# Minibinder variants against a bacterial NADPH-dependent 7-cyano-7-deazaguanine reductase

Target sequence: MTEQERQALAEKLAALREEALAHTEQALAYMARFGVRPEGRIQPFLPPEARQQHIDRLPYEHAVRQVVVYETEPGEFSAVCPFSGLPDYGVLRIEYVPGSWILELKSLKYYIVSWRNIGAAQEDLTAIIYQDLMRHLEDPEYLRVITVYNVRGGIRTTCTIDSREQGR

Starting binder sequence: NGIMSEFIEDEEELLYFAIDAVIVFMARKYGLRYVEIVRKMSYGQREELRDIIDELAEELDEVQSLKEFEETMDKYAEIVAELAESV

Modelled complex:
């Protein structure tokens, strides 16, 4: 690739990202100005209730304590932005020390994928995932759930819920 | 391996670039009403949109020249328009 071609490509990429940002900002203003019309509006995404409700679990019958970490690859965790209708991509990280149960990994993978077409704010989906995992684990020594989204405009949003920080 | 790697560091960033491209393709063609089109997509149409984003990101990762980049962008502008017209 020539220096001229490299420069031209750099400019095209930067211009496209800037144009997309401007369109996103104008779209947000448009939707705020006109409200979300109209009567009979069809939701463009599934509600959280449509997620897979069940996650398989296996007995953990060892006396030894271990920390289990499940973390998606960057971009593999995804749901729908409830405002724009476009996908968000990021990371889900799950940390726990088992009590009686461990999460079965294939079932957990399907559960995570079941979020892909669900519209929910990051804070809400983080809370719902935490509650689902706590319900299936029952008695972990602790559970920590972290979601990370890269939001357009260079802002990275991290949500964390840790059972050790919940009031009892 | 492609020329995009000098400008975009990882797969997640490339996915976000592909989303930005989709926004541009739709906004240029439909103006601000593109948000209404996206919000009206059925479940199946939304899965198709995700496939388009993934495929665009994969193809962009393999472009070897400015010309290939532009050809890929033109191709996906047409693909996005076809999906949008189906809504």
């Amino acid at each position: 690739m020539t220096e001229q071609e490299r420069q031209a490509l750099a400019e095209k990429l930067a211009a496209l990202r800037e144009e997309a940002l401007a369109h996103t900002e104008q779209a947000l203003a448009y939707m705020a100005r006109f409200g979300v019309r109209p009567e009979g509006r069809i939701q463009p995404f599934l509600p959280p209730e449509a997620r897979q409700q069940h996650i398989d679990r296996l007995p953990y019958e060892h006396a030894v304590r271990q920390v289990v970490v499940y973390e998606t690859e960057p971009g593999e965790f995804s749901a729908v932005c409830p405002f724009s209708g476009l996908p968000d991509y990021g990371v889900l990280r799950i940390e726990y020390v088992p009590g009686s149960w461990i999460l079965e990994l294939k079932s957990l993978k399907y559960y995570i994928v079941s979020w892909r077409n669900i519209g929910a704010a990051q804070e809400d989906l983080t809370a719902i995932i935490y509650q689902d995992l706590m319900r299936h684990l029952e008695d972990p020594e602790y559970l920590r759930v972290i979601t990370v989204y890269n939001v357009r405009g260079g802002i990275r949003t991290t949500c964390t819920i840790d059972s050790r920080e919940q009031g009892r | 391996n492609g020329i995009m790697s000098e400008f975009i560091e990882d797969e997640e960033e490339l996915l976000y670039f592909a989303i930005d491209a989709v926004i541009v393709f739709m906004a240029r063609k439909y103006g601000l009403r593109y948000v209404e089109i996206v919000r009206k997509m059925s479940y199946g149409q939304r899965e198709e949109l995700r496939d388009i984003i993934d495929e665009l990101a994969e193809e962009l990762d393999e472009v070897q020249s400015l010309k290939e980049f532009e050809e890929t962008m033109d191709k996906y502008a047409e693909i996005v328009a076809e999906l949008a017209e189906s809504v």

All structures and binding effects here are a model's predictions, not measurements.

## Y34→L, D54→F and L66→F

With binder mutations Y34→L, D54→F and L66→F in place, predicted binding fell relative to the starting design, which remained the incumbent. Y34 had rested against target A27, while the smaller leucine found no lasting partner. F54 reached target G75, and F66 kept target L9 but exchanged K12 for E5 and A8. Binder E13 also lost its salt bridge to target R17 while gaining one to R156. The new aromatic contacts apparently did not repay the losses.

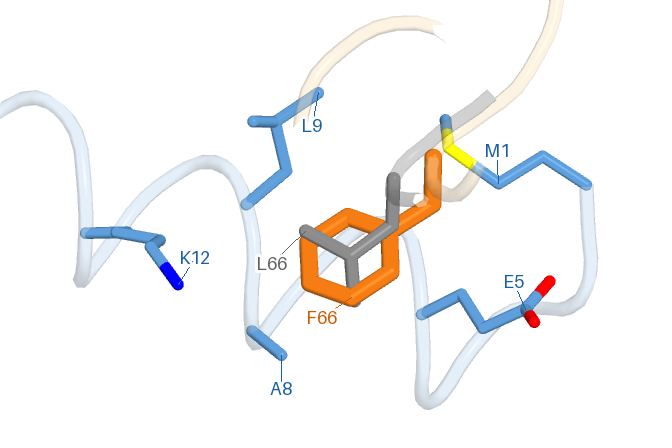
L66→F near target E5, A8, L9 and K12, with the old side chain in gray, the new one in orange and target residues in blue. In every panel, a dashed line is a polar contact in that particular model; the description keeps to bonds found in a majority of the models.

## E13→D, R46→D and R50→K

The predicted effect of E13→D, R46→D and R50→K on binding was negative. Shortening binder E13 left it only grazing target R17, its former salt-bridge partner. R46 had hydrogen-bonded to the backbone of target P44 and G85, and R50 to target S78 and the backbone of A79 and R116. Neither replacement held a contact. Lysine preserved the charge at 50, which suggested that arginine's reach and multiple hydrogen-bond donors mattered more than charge alone.

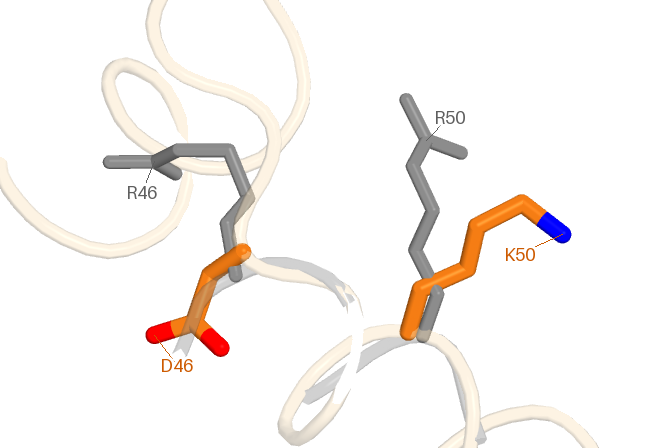
R50→K and R46→D, with the old binder overlaid on the new pose and no target residue near enough to draw.

## Y34→R, E36→D and L66→I

Y34→R, E36→D and L66→I were predicted to be strongly affinity-reducing, and the model could not place this variant reliably. In the incumbent, Y34 met target A27, E36 hydrogen-bonded to target Y30, and L66 lay against target L9 and K12. A charge beside nonpolar A27 or a shorter reach toward Y30 could have been costly, but the uncertain structure could not settle the cause.

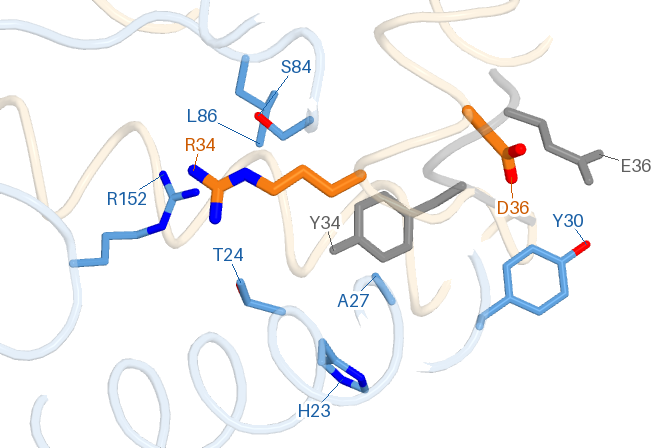
Y34→R and E36→D, overlaid on the incumbent's pose near target H23, A27, Y30 and L86.

## I19→V and E47→L

With I19→V and E47→L, predicted binding rose, and this variant became the incumbent. The smaller valine met target L86 where isoleucine had met Y89, and binder E12 and Y16 picked up contacts with target Y89 and D88, respectively. L47 gave up glutamate's hydrogen bond to target N117 and hardly reached that residue. Trimming position 19 may have let the binder's second helix settle against the target strand, though the two mutations were not separated.

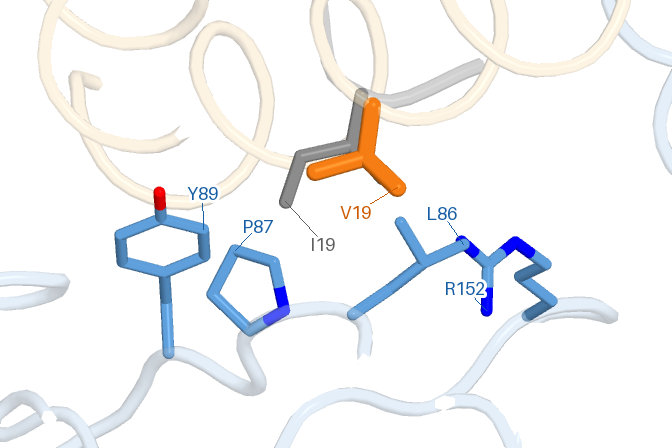
I19→V beside target L86, P87, Y89 and R152.

## M4→Q, A27→I and L32→F

The computed effect of M4→Q, A27→I and L32→F was weaker binding. Glutamine largely let go of target L13, which methionine had covered. I27 met only target H23, as alanine had, while F32 added target H23 and A27 to leucine's Q26 and Y30. Binder R50 lost a hydrogen bond to target Y89. Extra bulk along the target helix may have disturbed the fit elsewhere, but the contacts gave no clear explanation.

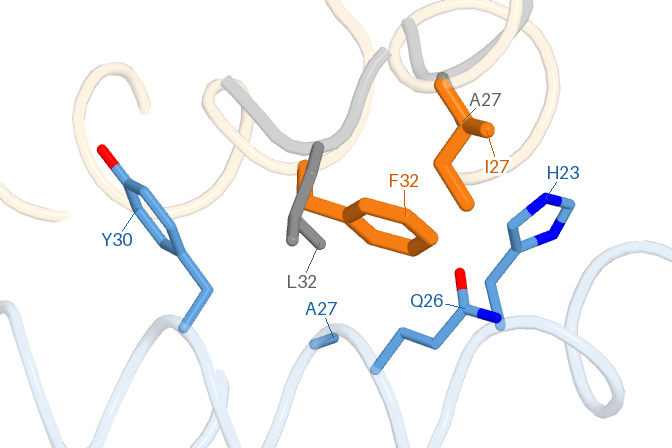
L32→F and A27→I facing target H23, Q26, A27 and Y30.

## E12→L, Y34→W and R39→F

E12→L, Y34→W and R39→F were predicted to enhance affinity, and all three were carried forward. L12 traded glutamate's backbone hydrogen bond to target N150 for nonpolar contact with Y89, G90 and N150. W34 spanned target A27 and L86, where tyrosine had reached only A27. F39 gave up arginine's bond to the target F83 backbone and lay against M31, P44, S84 and G85. Binder D10 also gained a salt bridge to target R156. Better burial of nonpolar surface was a plausible shared cause.

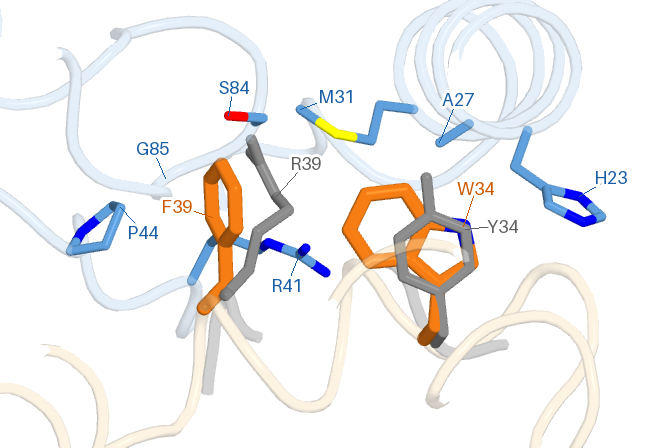
R39→F and Y34→W among target A27, M31, P44, S84 and G85.

## E11→V and L12→M

With E11→V and L12→M, predicted binding stayed about level, and the incumbent was kept. V11 made firmer contact with target P74 than glutamate had, and the flexible M12 added target P74 and Y149 to leucine's partners. Binder E13, however, lost its salt bridge to target R17. Position 12 appeared to accept either nonpolar side chain, and wider contact brought no net gain.

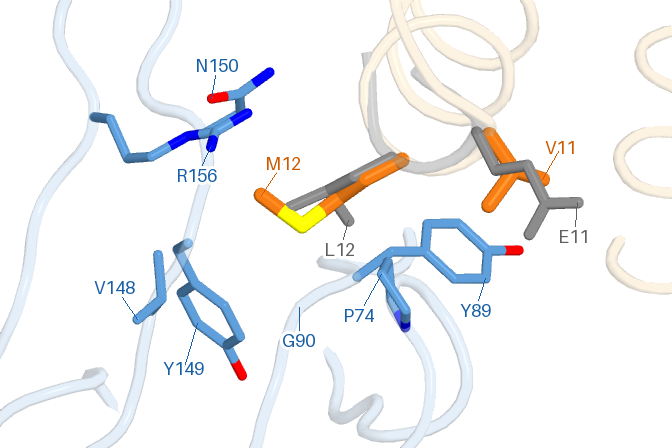
L12→M and E11→V near target P74, Y89, G90, Y149 and N150.

## R50→W and E70→D

The modelled effect of R50→W and E70→D on binding was negative. D70 preserved the salt bridge to target K12, but W50 retained none of arginine's contacts with target S78, P87 and R116. The binder moved on the target, separating its D10 from target R156 and its L12 from target Y89 and G90. Position 50 was the likelier cause, since a rigid indole cannot reproduce arginine's spread of hydrogen bonds.

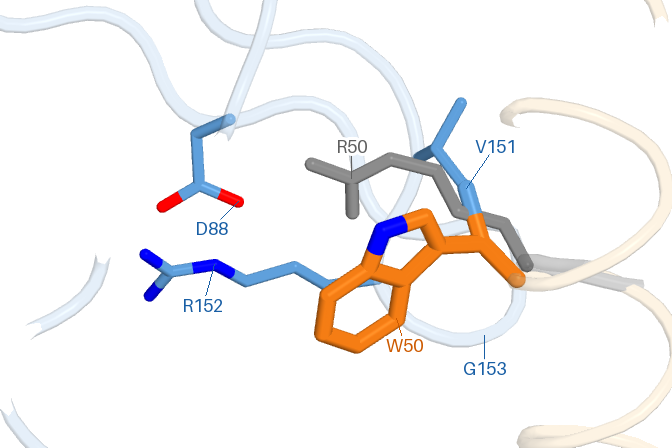
R50→W near target D88, V151, R152 and G153, with the old binder overlaid on the new pose.

## I23→V, F39→Y and L47→E

I23→V, F39→Y and L47→E were computed to be affinity-enhancing, making this variant the incumbent. Y39 kept a ring against target M31 and S84, reached V36, and added a hydrogen bond to the F83 backbone, which phenylalanine's side chain could not offer. Restoring the original glutamate at 47 replaced an idle leucine with a salt bridge to target R116. V23 kept target A20 but lost L86. The two new polar interactions seemed the likeliest source of the gain.

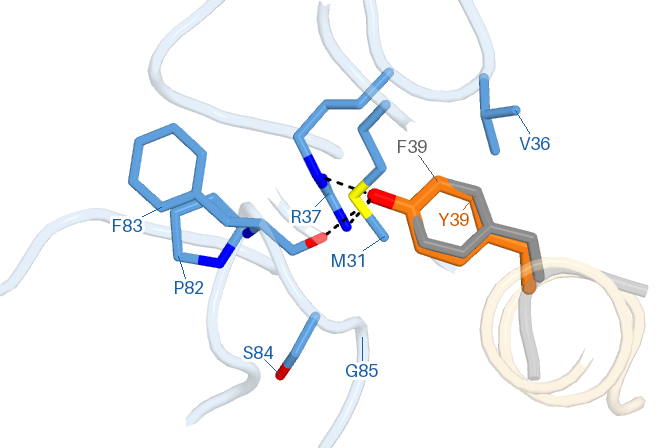
F39→Y beside target M31, V36, F83 and S84.

## Y43→H and I53→M

With Y43→H and I53→M in place, predicted binding dropped. H43 kept tyrosine's contacts with target L46 and N117 and added F45. M53 held target P87 but lost Y89, although the backbone of binder R50 gained a hydrogen bond to that tyrosine. Histidine is more polar than tyrosine and methionine more flexible than isoleucine, which may have loosened the fit, but the contacts alone did not account for the drop.

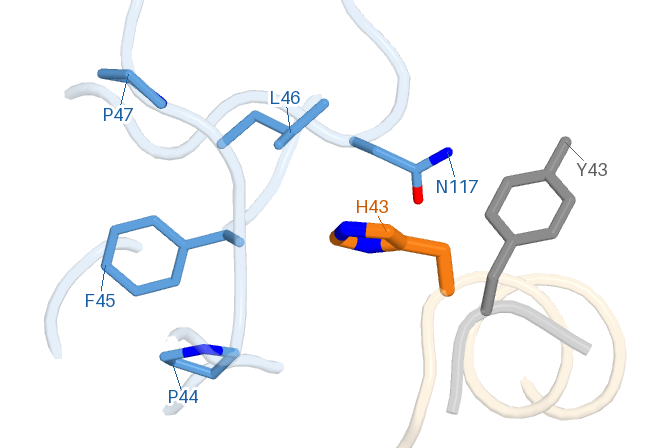
Y43→H near target F45, L46 and N117.

## V35→L, R50→E and F69→Y

The predicted effect of V35→L, R50→E and F69→Y on binding was strongly negative. E50 made no stable contact, even though its charge might have seemed suited to target R116. The binder was displaced, and its D10 and L12 again lost partners. L35 now reached target L28, I42 and F45 at the expense of Y30, while Y69 lost target K12. Losing arginine's hydrogen bonds probably outweighed any relief of charge repulsion.

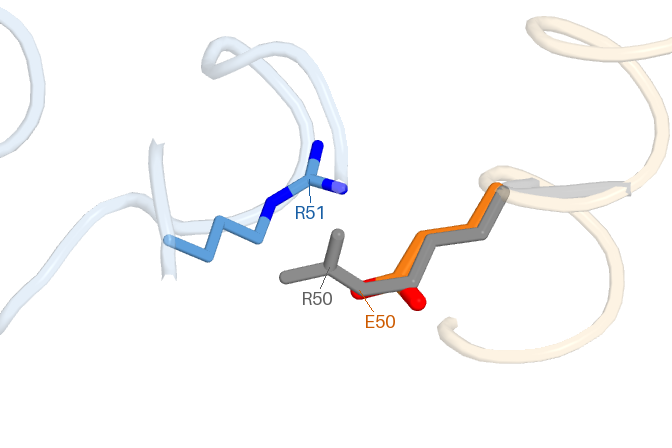
R50→E near target R51, with the old binder overlaid on the new pose.

## L15→A, R28→L and E47→R

L15→A, R28→L and E47→R were predicted to reduce affinity sharply, with no trustworthy docking arrangement. The mutations removed the leucine lying against target Y89 and the side chains forming salt bridges to target E19 and R116. Arginine at 47 would also have faced a like charge in R116. Any of these could have contributed, and the new contacts could not be read.

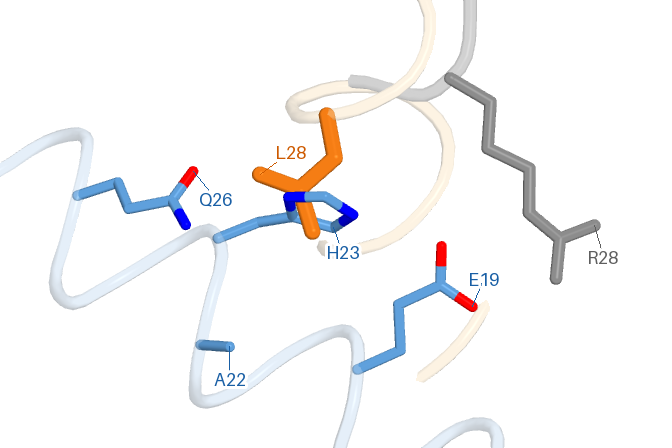
R28→L, overlaid on the incumbent's pose near target E19, A22, H23 and Q26.

## M4→L, V23→I and E85→D

With M4→L, V23→I and E85→D, predicted binding held roughly steady, so none was retained. L4 added target L9 to methionine's contact with L13, and I23 regained target L86 alongside A20. Binder position 85 stayed clear of the target, and binder Y43 lost target L46. Valine and isoleucine appeared interchangeable at 23, which argued against crediting I23→V for the earlier gain.

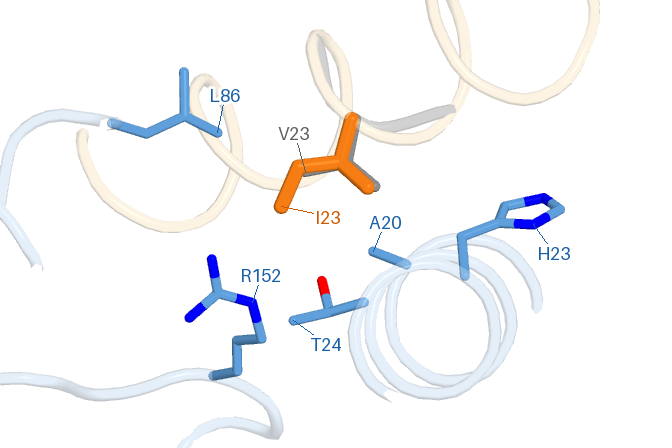
V23→I near target A20, H23, T24 and L86.

## M4→Q and F17→Y

The computed effect of M4→Q and F17→Y on binding was neutral, and the incumbent stood. Q4 lost target L13, and binder I3 and F7 slipped from target L9. Y17 kept target L13 and R17 but not L16, which binder D20 picked up. Binder Y16 gained a hydrogen bond to the target N150 backbone. These gains may have offset the losses, or the binder's N-terminal contacts may have contributed little.

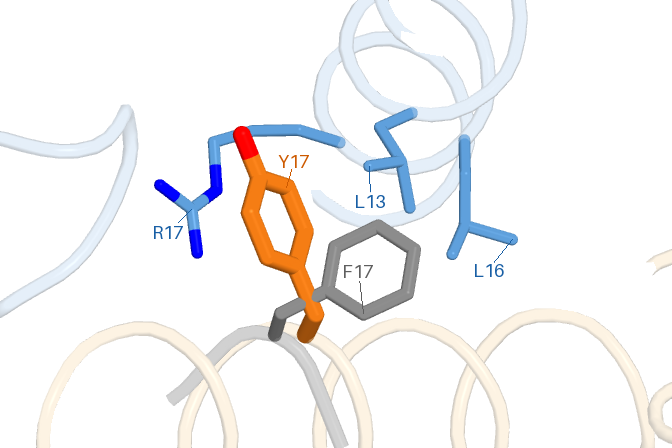
F17→Y against target L13, L16 and R17.

## L15→F, D20→N and Y39→E

L15→F, D20→N and Y39→E were predicted to be strongly affinity-reducing. F15 kept target Y89 and added G75. N20 replaced aspartate's salt bridge to target R152 with neutral hydrogen bonds. E39 touched only target P38, abandoning tyrosine's contacts with M31, V36, S84 and the F83 backbone. The salt bridges from binder E13 to target R17 and binder E47 to target R116 also broke. Losing both the ring and these charge pairs plausibly explained the size of the fall.

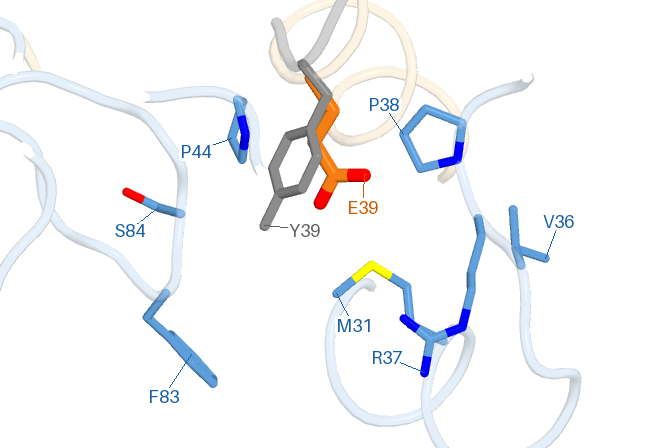
Y39→E near target M31, V36, P38, F83 and S84.

## Y39→R and R50→A

With Y39→R and R50→A, predicted binding fell steeply. R39 left tyrosine's site for target N117, while A50 met only target Y89 and made none of arginine's hydrogen bonds. The binder sat differently, with its D10 and L12 again losing partners. Arginine had occupied 39 in the starting design, so the displacement more probably came from position 50, as with tryptophan and glutamate there.

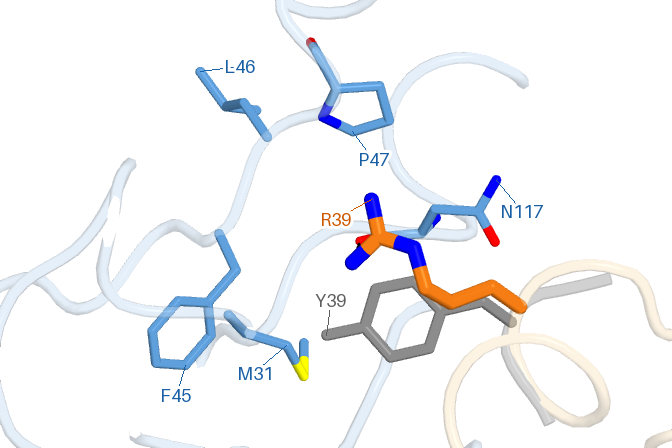
Y39→R near target M31, F45, L46 and N117, with the old binder overlaid on the new pose.

## F17→V, A27→P and D54→G

The modelled effect of F17→V, A27→P and D54→G was strongly negative, and the binder's placement was too uncertain to interpret. F17 had covered target L13, L16 and R17, a span that valine was unlikely to fill. Binder A27 had met target H23, and D54 had only brushed target Y89. Proline and glycine both tend to destabilize helices, so the binder's own fold may also have suffered.

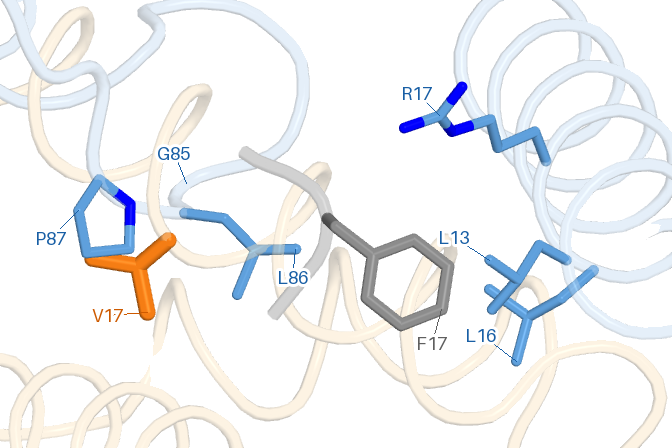
F17→V, overlaid on the incumbent's pose near target L13, L16 and R17.

## E6→K and D10→R

E6→K and D10→R were predicted to lower affinity. E6 had formed a salt bridge with target R6, and D10 with target R156. Neither positive replacement found a stable partner. Binder I3 and M4 moved from the target's first helix toward its I146 and V148. Repulsion from the two arginines plausibly redirected this end of the binder.

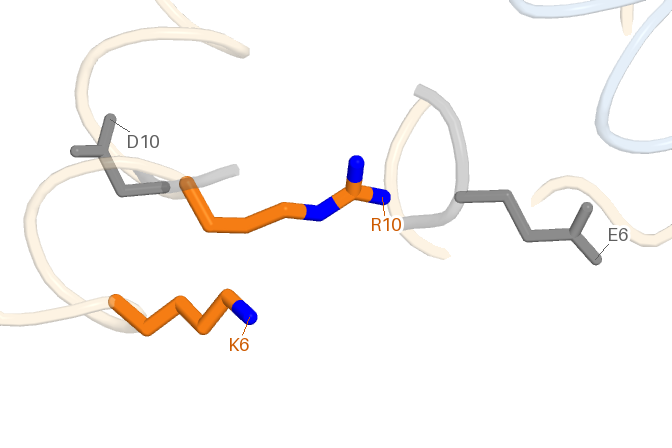
E6→K and D10→R, with the old binder overlaid on the new pose and no target residue near enough to draw.

## The best design and what the predictions favored

The best design was the variant produced by I23→V, F39→Y and L47→E. Relative to the start, it carried E12→L, I19→V, I23→V, Y34→W and R39→Y, with E47 restored. Its predicted binding was far stronger, and its interface was modelled with confidence.

Final binder sequence: NGIMSEFIEDELELLYFAVDAVVVFMARKYGLRWVEIVYKMSYGQREELRDIIDELAEELDEVQSLKEFEETMDKYAEIVAELAESV

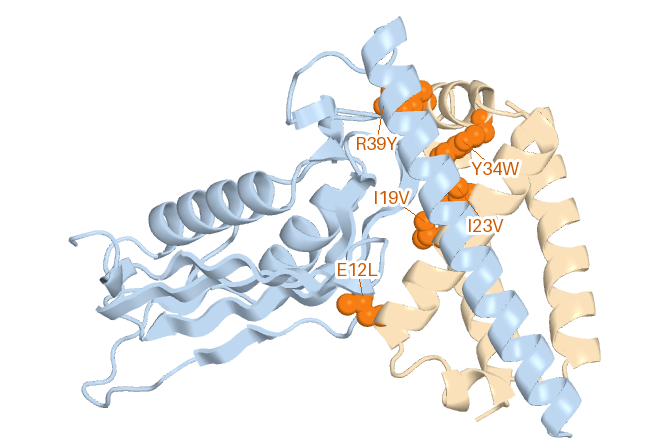
The final complex, with the target in pale blue, the binder in pale orange and side chains that differ from the start as orange spheres.

Because mutations always came in groups, preferences at single positions remained inferences. The clearest was for arginine at binder position 50, hydrogen-bonded to target S78 and the backbone of A79 and R116. Every variant that replaced it was predicted to bind more weakly.

The predictions also favored aromatic side chains at three binder positions: phenylalanine or tyrosine at 17 against target L13 and R17, tryptophan at 34 across target A27 and L86, and tyrosine at 39 against target M31 and the F83 backbone. Leucine or methionine suited position 12 beside target Y89, and small branched side chains suited 19 and 23.

Around these, the predictions favored keeping binder E6, D10, D20 and E47 opposite target R6, R156, R152 and R116, respectively, and binder R28 opposite target E19. They disfavored removing or reversing those charges, putting charged residues at 34 or 39, and introducing proline or glycine into the helices. Added bulk was not reliably helpful, even when it touched more of the target.